Antibody binding to a DUF1330 domain-containing protein

Our target is a DUF1330 domain-containing protein from Chloroflexota: MATVKAWYYSPEYTKLREIRQSASTGNLIFAEGIDPEPVRDKEPEAGGYVIADIEITDMDTYATYRAGVPDTIAAHGGRFLVRGAEGEPTEGDWAPKRVVVIEFESLERAKAWYHSPEYSELKKIRQTASSGNVIFAAGI

We start from this antibody Fv, its heavy chain (HC) and light chain (LC) each numbered sequentially: VH: EVQLQQPGPVLVKPGPSVKISCKASGFTFTSGYMHWVKQSHGKSLEWIGLVHPGNGGTYYNQQFKGKATLTVDTSSSTAYMDLNSLTSEDSAVYYCTRRGYLSLIFDVWGTGTTVTVSS VL: QIVLTQSPALMAASPGEKVTITCSVSSSDEVGLLHWYQQKSETSPKPWIYGTSKLASGVPVRFSGSGSGTSYSLTISSMEAEDAATYYCQQNDYHPVTFGGGTKLEIK

This is the structural model for those sequences.
Amino acid sequence: MATVKAWYYSPEYTKLREIRQSASTGNLIFAEGIDPEPVRDKEPEAGGYVIADIEITDMDTYATYRAGVPDTIAAHGGRFLVRGAEGEPTEGDWAPKRVVVIEFESLERAKAWYHSPEYSELKKIRQTASSGNVIFAAGI
Amino acid sequence: EVQLQQPGPVLVKPGPSVKISCKASGFTFTSGYMHWVKQSHGKSLEWIGLVHPGNGGTYYNQQFKGKATLTVDTSSSTAYMDLNSLTSEDSAVYYCTRRGYLSLIFDVWGTGTTVTVSS
Amino acid sequence: QIVLTQSPALMAASPGEKVTITCSVSSSDEVGLLHWYQQKSETSPKPWIYGTSKLASGVPVRFSGSGSGTSYSLTISSMEAEDAATYYCQQNDYHPVTFGGGTKLEIK
């Protein structure tokens, strides 16, 4: 967290940020990550990411989802980078309560996980116990 | 009857490898993940990793990465663990255990295989 | 990784005595549920308490589980001789899955 804020508020980036802000609108947050497991031997060249903004509406039911999901992610070669951190609003009004970022070796692997039979059952539990947005993003 | 059948005690020498089977019966093999656990004599349980019963996808505890290799033969409803480069530190009881996709716990435990690495 | 610290490591209780075993979690807020296994000599662990407070099938009602955050417990309201065993707490919210060091419970 300290390193990303040092960059964001640096004199060098501040000039570029002002240019971006004059030409665009949007939301920007900071979120605290976790130490990823497993440790990769080699970083993926073009990873696949699942990014979510989750608001829990039923804590007890959501806990069941939370307990079951790690096996499914691990079996598809994925790992959490952010797991439920509150987003710190930096630009705009977006203040997500629970930010999730999951990294897979590719977008194809991320989609295979999301649509797998075993995750599909857990997804139903998440959707009844929470609201929010879940998206895929390709890495570079 | 729901069970995970493992072989009985194995006595091996340091250096080579051993392969331990875990045969499922009484439940659908592909209805949960197969996990493996090590228990050294008189000590706690250590999680080794998991394997997907259909596609063979694995995840290892970092402590066992390179030591254990987990595989499945879906057609025979059997999981395997291969332990390589055996030392006395590998002497333990090894369990396979199943966790159903919606289960909160390891709901089926294997009979356990005692591996003794003679020094 | 999540470290589970059980206390005490070893204890004994007389028949009828109340027993409490604790499990402390190194991380809070992200461990939502804690589980307990009973293991007797020469046998596989058995599911005992799951989802923090739910009894596994066949577990006597004198057992209960409770806790949240970083502090969890297993309680026996009235010790019986058959309750002598080793009890392990476990979390599987995070990989690697981790177990507590165990509490060996003996009958006096």

Every structure and binding effect here is computed, and none is measured.

Design 1. With HC His35Arg + HC Arg99Lys in place, the antibody is predicted to bind far worse than the starting design, our current lead. Both original residues engage target Asp71, His35 by a hydrogen bond and Arg99 by a salt bridge, and Arg99 also bonds to the backbone of target Ala67. The variant has no reliable pose, but the result suggests that positive charge alone cannot satisfy this site.

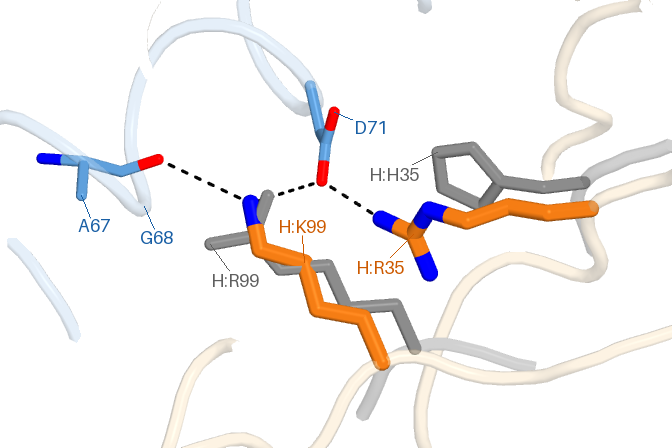
HC Arg99Lys + HC His35Arg beside target Ala67, Gly68 and Asp71, with old side chains gray, new ones orange and target residues blue. The close-ups each come from a single predicted structure, whose polar contacts are dashed; the text follows the consensus of the predictions, so the two can differ.

Design 2. Here is the prediction for HC His52Trp + HC Tyr59Asn + LC Val31Trp: binding is down. In CDR-H2, His52 originally hydrogen-bonds to target Glu118, and Tyr59 rests against target Glu37, Pro38 and Ala74. LC Val31 only grazes target Arg66. The new contacts are uncertain, and we cannot blame any single replacement.

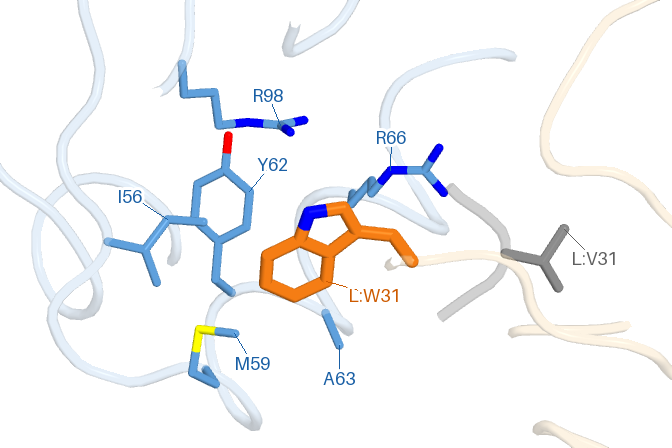
LC Val31Trp near target Tyr62, Ala63, Arg66 and Arg98.

Design 3. Judged against the current lead, the HC Tyr101Phe + LC His95Tyr variant's modelled hold is far looser. HC Tyr101 normally lies against target Glu118, while LC His95, in CDR-L3, contacts target Pro70 and hydrogen-bonds to Asp71. Tyrosine may fit poorly in the histidine's space, though no dependable structure shows this.

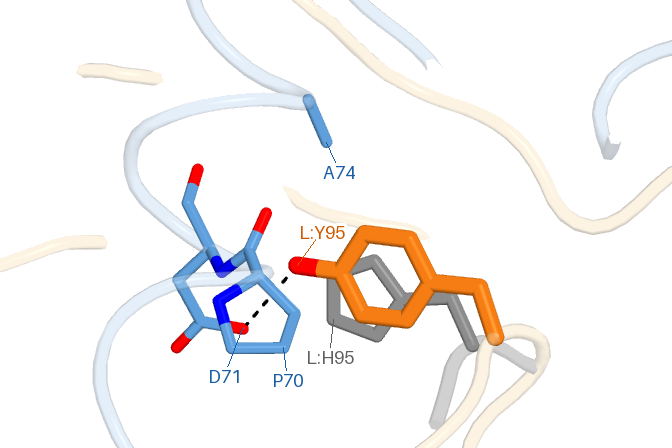
LC His95Tyr beside target Pro70, Asp71 and Ala74.

Design 4. With HC Leu50Asn + HC Tyr101Met + LC His95Asn, the antibody is expected to bind far worse. The same two positions change, along with a CDR-H2 leucine that covers target Asp71 and Ala75. Asparagine offers less nonpolar surface, which may matter, but the complex cannot be placed with confidence.

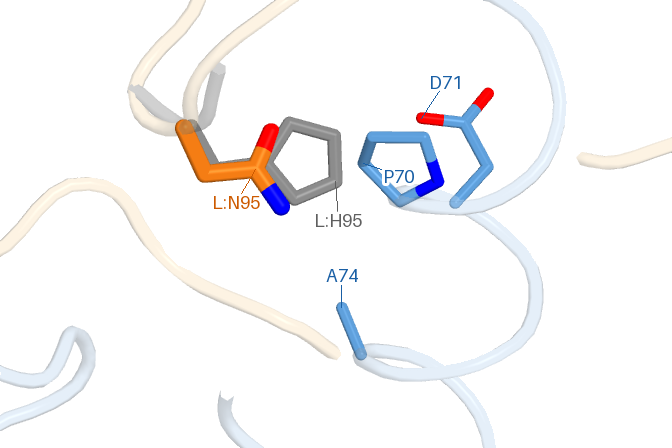
LC His95Asn, laid onto the earlier design's pose, with target Pro70, Asp71 and Ala74.

Design 5. The call for LC Gly32Glu + LC Asp93Trp + LC His95Val is that predicted binding falls sharply. Gly32 merely brushes target Arg66, but Asp93 forms a salt bridge with it and a backbone hydrogen bond to target Arg83. No clear binding mode emerges. Chemically, tryptophan cannot keep that salt bridge, nor valine the histidine's hydrogen bond.

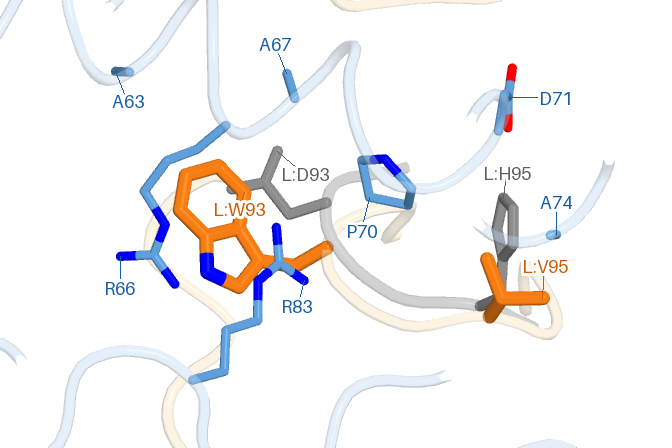
LC Asp93Trp + LC His95Val near target Arg66, Pro70, Asp71 and Arg83.

Design 6. Against the current lead, LC His95Ser alone gives a much looser predicted hold. The pose is again unresolved, but here we can assign the loss to one position. Serine is probably too small to cover target Pro70 or reach Asp71 as the histidine does.

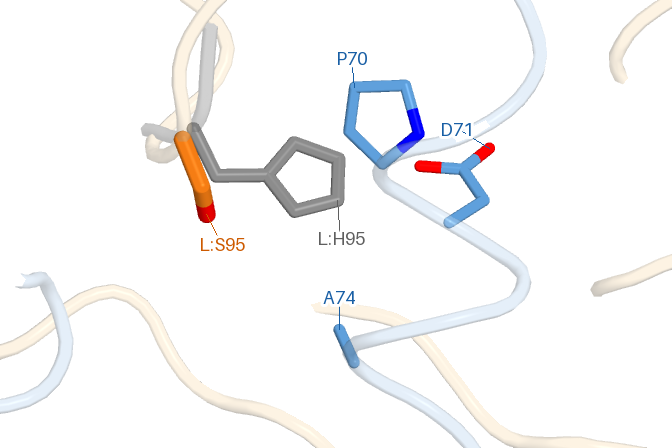
LC His95Ser beside target Pro70, Asp71 and Ala74.

Design 7. With HC Tyr33Phe in place, the antibody is predicted to bind better, and this becomes the current lead. The CDR-H1 ring still sits against target Asp71, Thr72 and Ala75, while its hydrogen bond to target Glu118 gives way to simple packing. Perhaps that bond never repays the cost of stripping water from the hydroxyl.

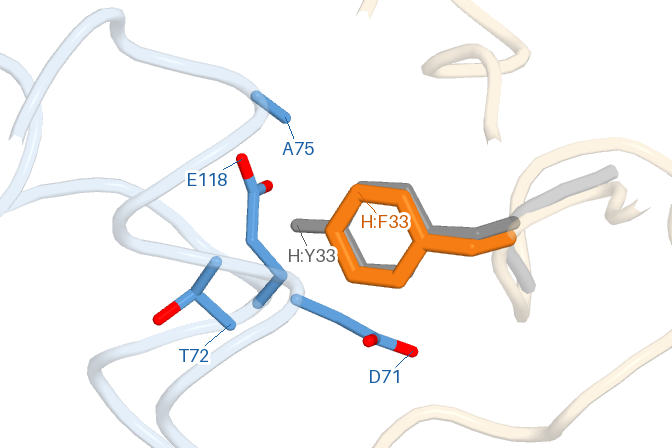
HC Tyr33Phe with target Asp71, Thr72, Ala75 and Glu118.

Design 8. Here is the prediction for HC His35Tyr + HC Leu50Arg + HC Arg99Leu: binding is far down. All three original residues touch target Asp71, and their replacements yield no trustworthy pose. An arginine at a neighbouring site apparently cannot make up for dismantling that arrangement.

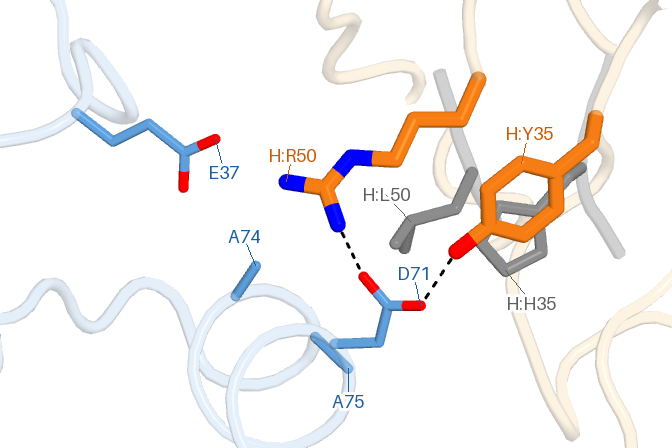
HC Leu50Arg + HC His35Tyr near target Glu37, Asp71, Ala74 and Ala75.

Design 9. Judged against the current lead, the HC Tyr101Val variant's computed hold is about the same, so we keep tyrosine. Valine preserves the contact with target Glu118 and adds one with Leu122. This CDR-H3 position seems not to need an aromatic ring.

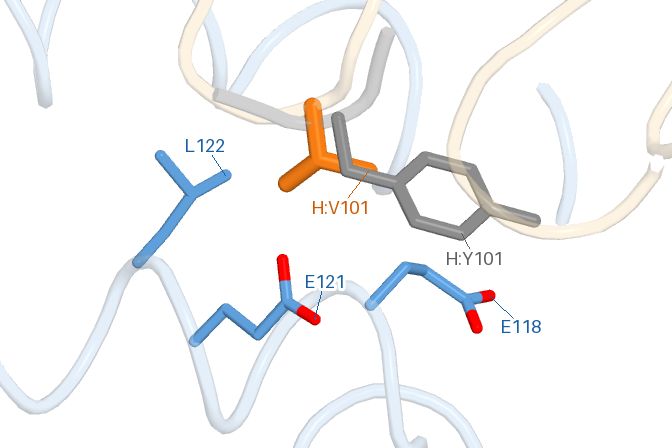
HC Tyr101Val beside target Glu118, Glu121 and Leu122.

Design 10. With LC Asn92His + LC Tyr94Trp, the antibody is expected to bind better, and both replacements join the current lead. Asn92 only skims target Ala67 and Pro70, whereas histidine presses against target Asp71 and hydrogen-bonds to it. The larger tryptophan keeps tyrosine's contact with target Arg83 and also reaches the nonpolar Ile34. Either change, or both, could supply the gain.

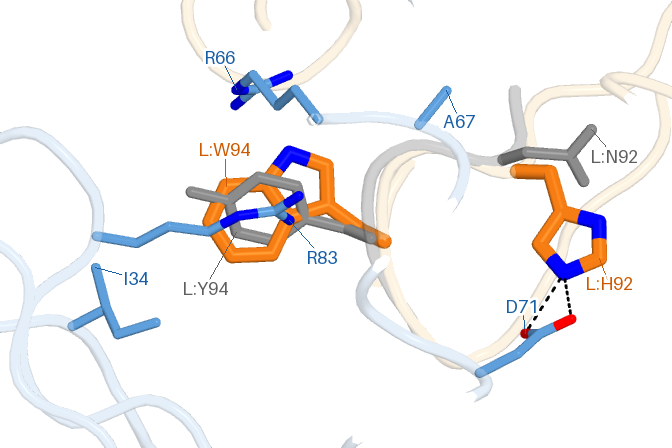
LC Tyr94Trp + LC Asn92His near target Ile34, Asp71 and Arg83.

Design 11. The call for HC Thr58Arg + HC Leu104Pro + LC Asp93Pro is that modelled binding drops. HC position 58 stays marginal, and HC Pro104 loses leucine's contact with target Thr64. LC Pro93 touches target Ala67 and Pro70 but gives up the Arg66 salt bridge and the backbone bond to Arg83. Gains elsewhere, including a salt bridge from LC Glu30 to target Arg83, apparently do not compensate.

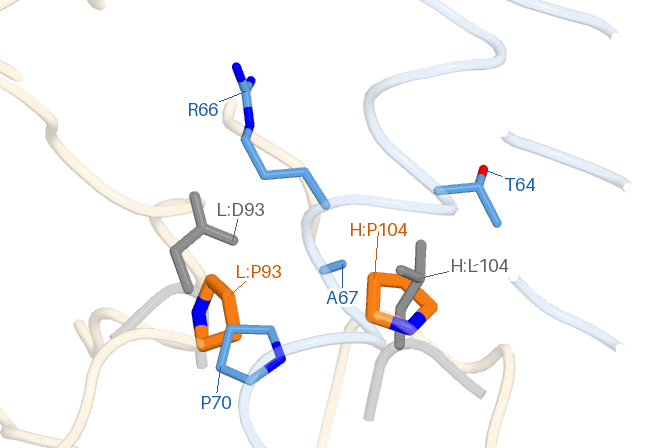
LC Asp93Pro + HC Leu104Pro with target Thr64, Arg66, Ala67 and Pro70.

Design 12. Against the current lead, HC Thr58Ser + HC Arg99Lys + HC Leu104Phe gives a looser predicted hold. Serine remains peripheral, and phenylalanine still meets target Thr64. Lysine keeps the salt bridge to target Asp71 but loses the bond to the Ala67 backbone, and HC His52 stops packing against target Glu118. Arginine's branched tip may be better at serving two partners, although that replacement is not isolated.

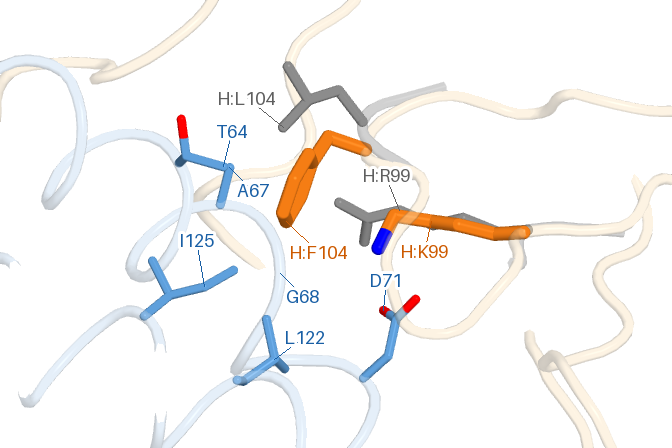
HC Arg99Lys + HC Leu104Phe near target Thr64, Ala67 and Asp71.

Design 13. With HC Thr58Ser + LC His95Gln in place, the antibody is predicted to bind worse. Serine just grazes target Ala74 and Ala75. Glutamine still touches target Pro70 and hydrogen-bonds to Asp71, but no longer packs against that aspartate, and LC Asp93 loses contact with target Ala67. Keeping the hydrogen bond seems insufficient.

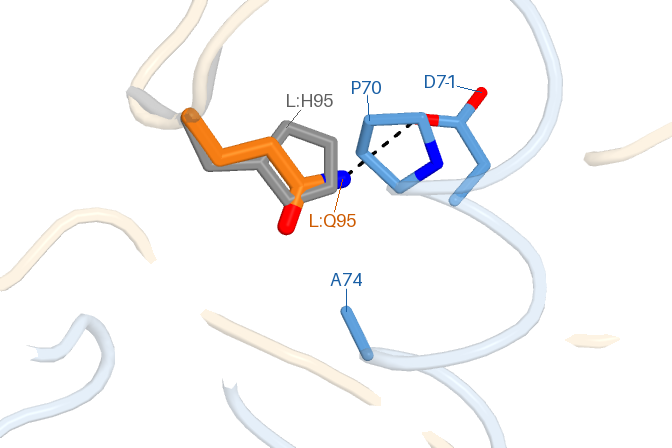
LC His95Gln beside target Pro70, Asp71 and Ala74.

Design 14. Here is the prediction for HC Ser103Gly + LC Val31Leu + LC His95Leu: binding is up, and all three enter the current lead. HC position 103 makes no stable contact before or after, and LC Leu31 now brushes target Arg66. LC Leu95 rests on target Pro70 and gives up the Asp71 contacts. Leucine may suit the nonpolar proline ring now that LC His92 bonds to Asp71, but the contacts do not settle which replacement helps.

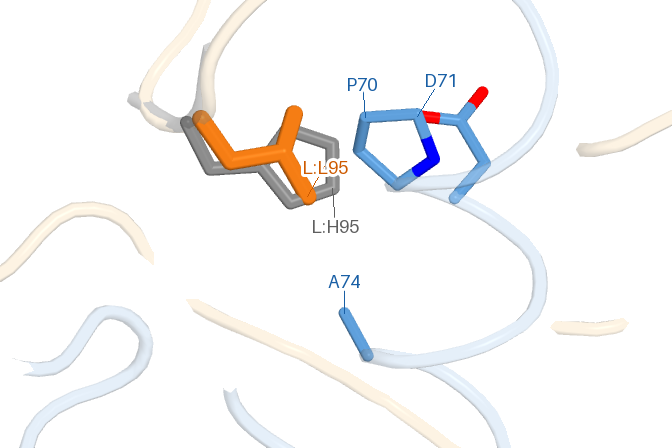
LC His95Leu beside target Pro70, Asp71 and Ala74.

Design 14 is our best overall, with predicted binding far better than at the start. It carries HC Tyr33Phe + HC Ser103Gly + LC Val31Leu + LC Asn92His + LC Tyr94Trp + LC His95Leu.

Its sequence is: VH: EVQLQQPGPVLVKPGPSVKISCKASGFTFTSGFMHWVKQSHGKSLEWIGLVHPGNGGTYYNQQFKGKATLTVDTSSSTAYMDLNSLTSEDSAVYYCTRRGYLGLIFDVWGTGTTVTVSS VL: QIVLTQSPALMAASPGEKVTITCSVSSSDELGLLHWYQQKSETSPKPWIYGTSKLASGVPVRFSGSGSGTSYSLTISSMEAEDAATYYCQQHDWLPVTFGGGTKLEIK

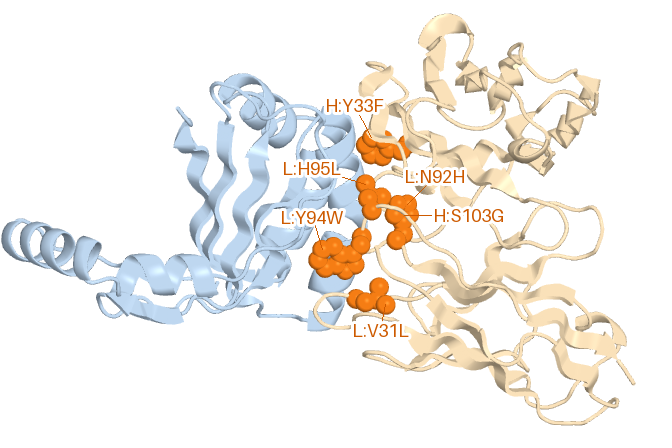
The whole final complex, with the target pale blue, the binder pale orange and side chains that differ from the start as orange spheres.

So what does this target want? The predictions favor specific polar partners around target Asp71: HC His35, LC His92 and HC Arg99, which also holds the target backbone. Acidic side chains face the target's arginines, with LC Asp93 pairing with Arg66 and, in the final model, LC Glu30 pairing with Arg66 and Arg98. HC His52, Tyr59 and Lys65 add polar links to target Glu118, Glu37 and Asp41, respectively.

Around these, the predictions favor nonpolar packing, most clearly phenylalanine at HC 33, alongside the retained HC Leu50, Leu102 and Leu104. Tryptophan at LC 94 and leucine at LC 95 are supported only in combination with other replacements, while HC 101 accepts tyrosine or valine. The predictions argue against serine at LC 95 and, less directly, against disturbing HC His35, HC Arg99 or LC Asp93, since every design that replaces one of them is expected to bind worse.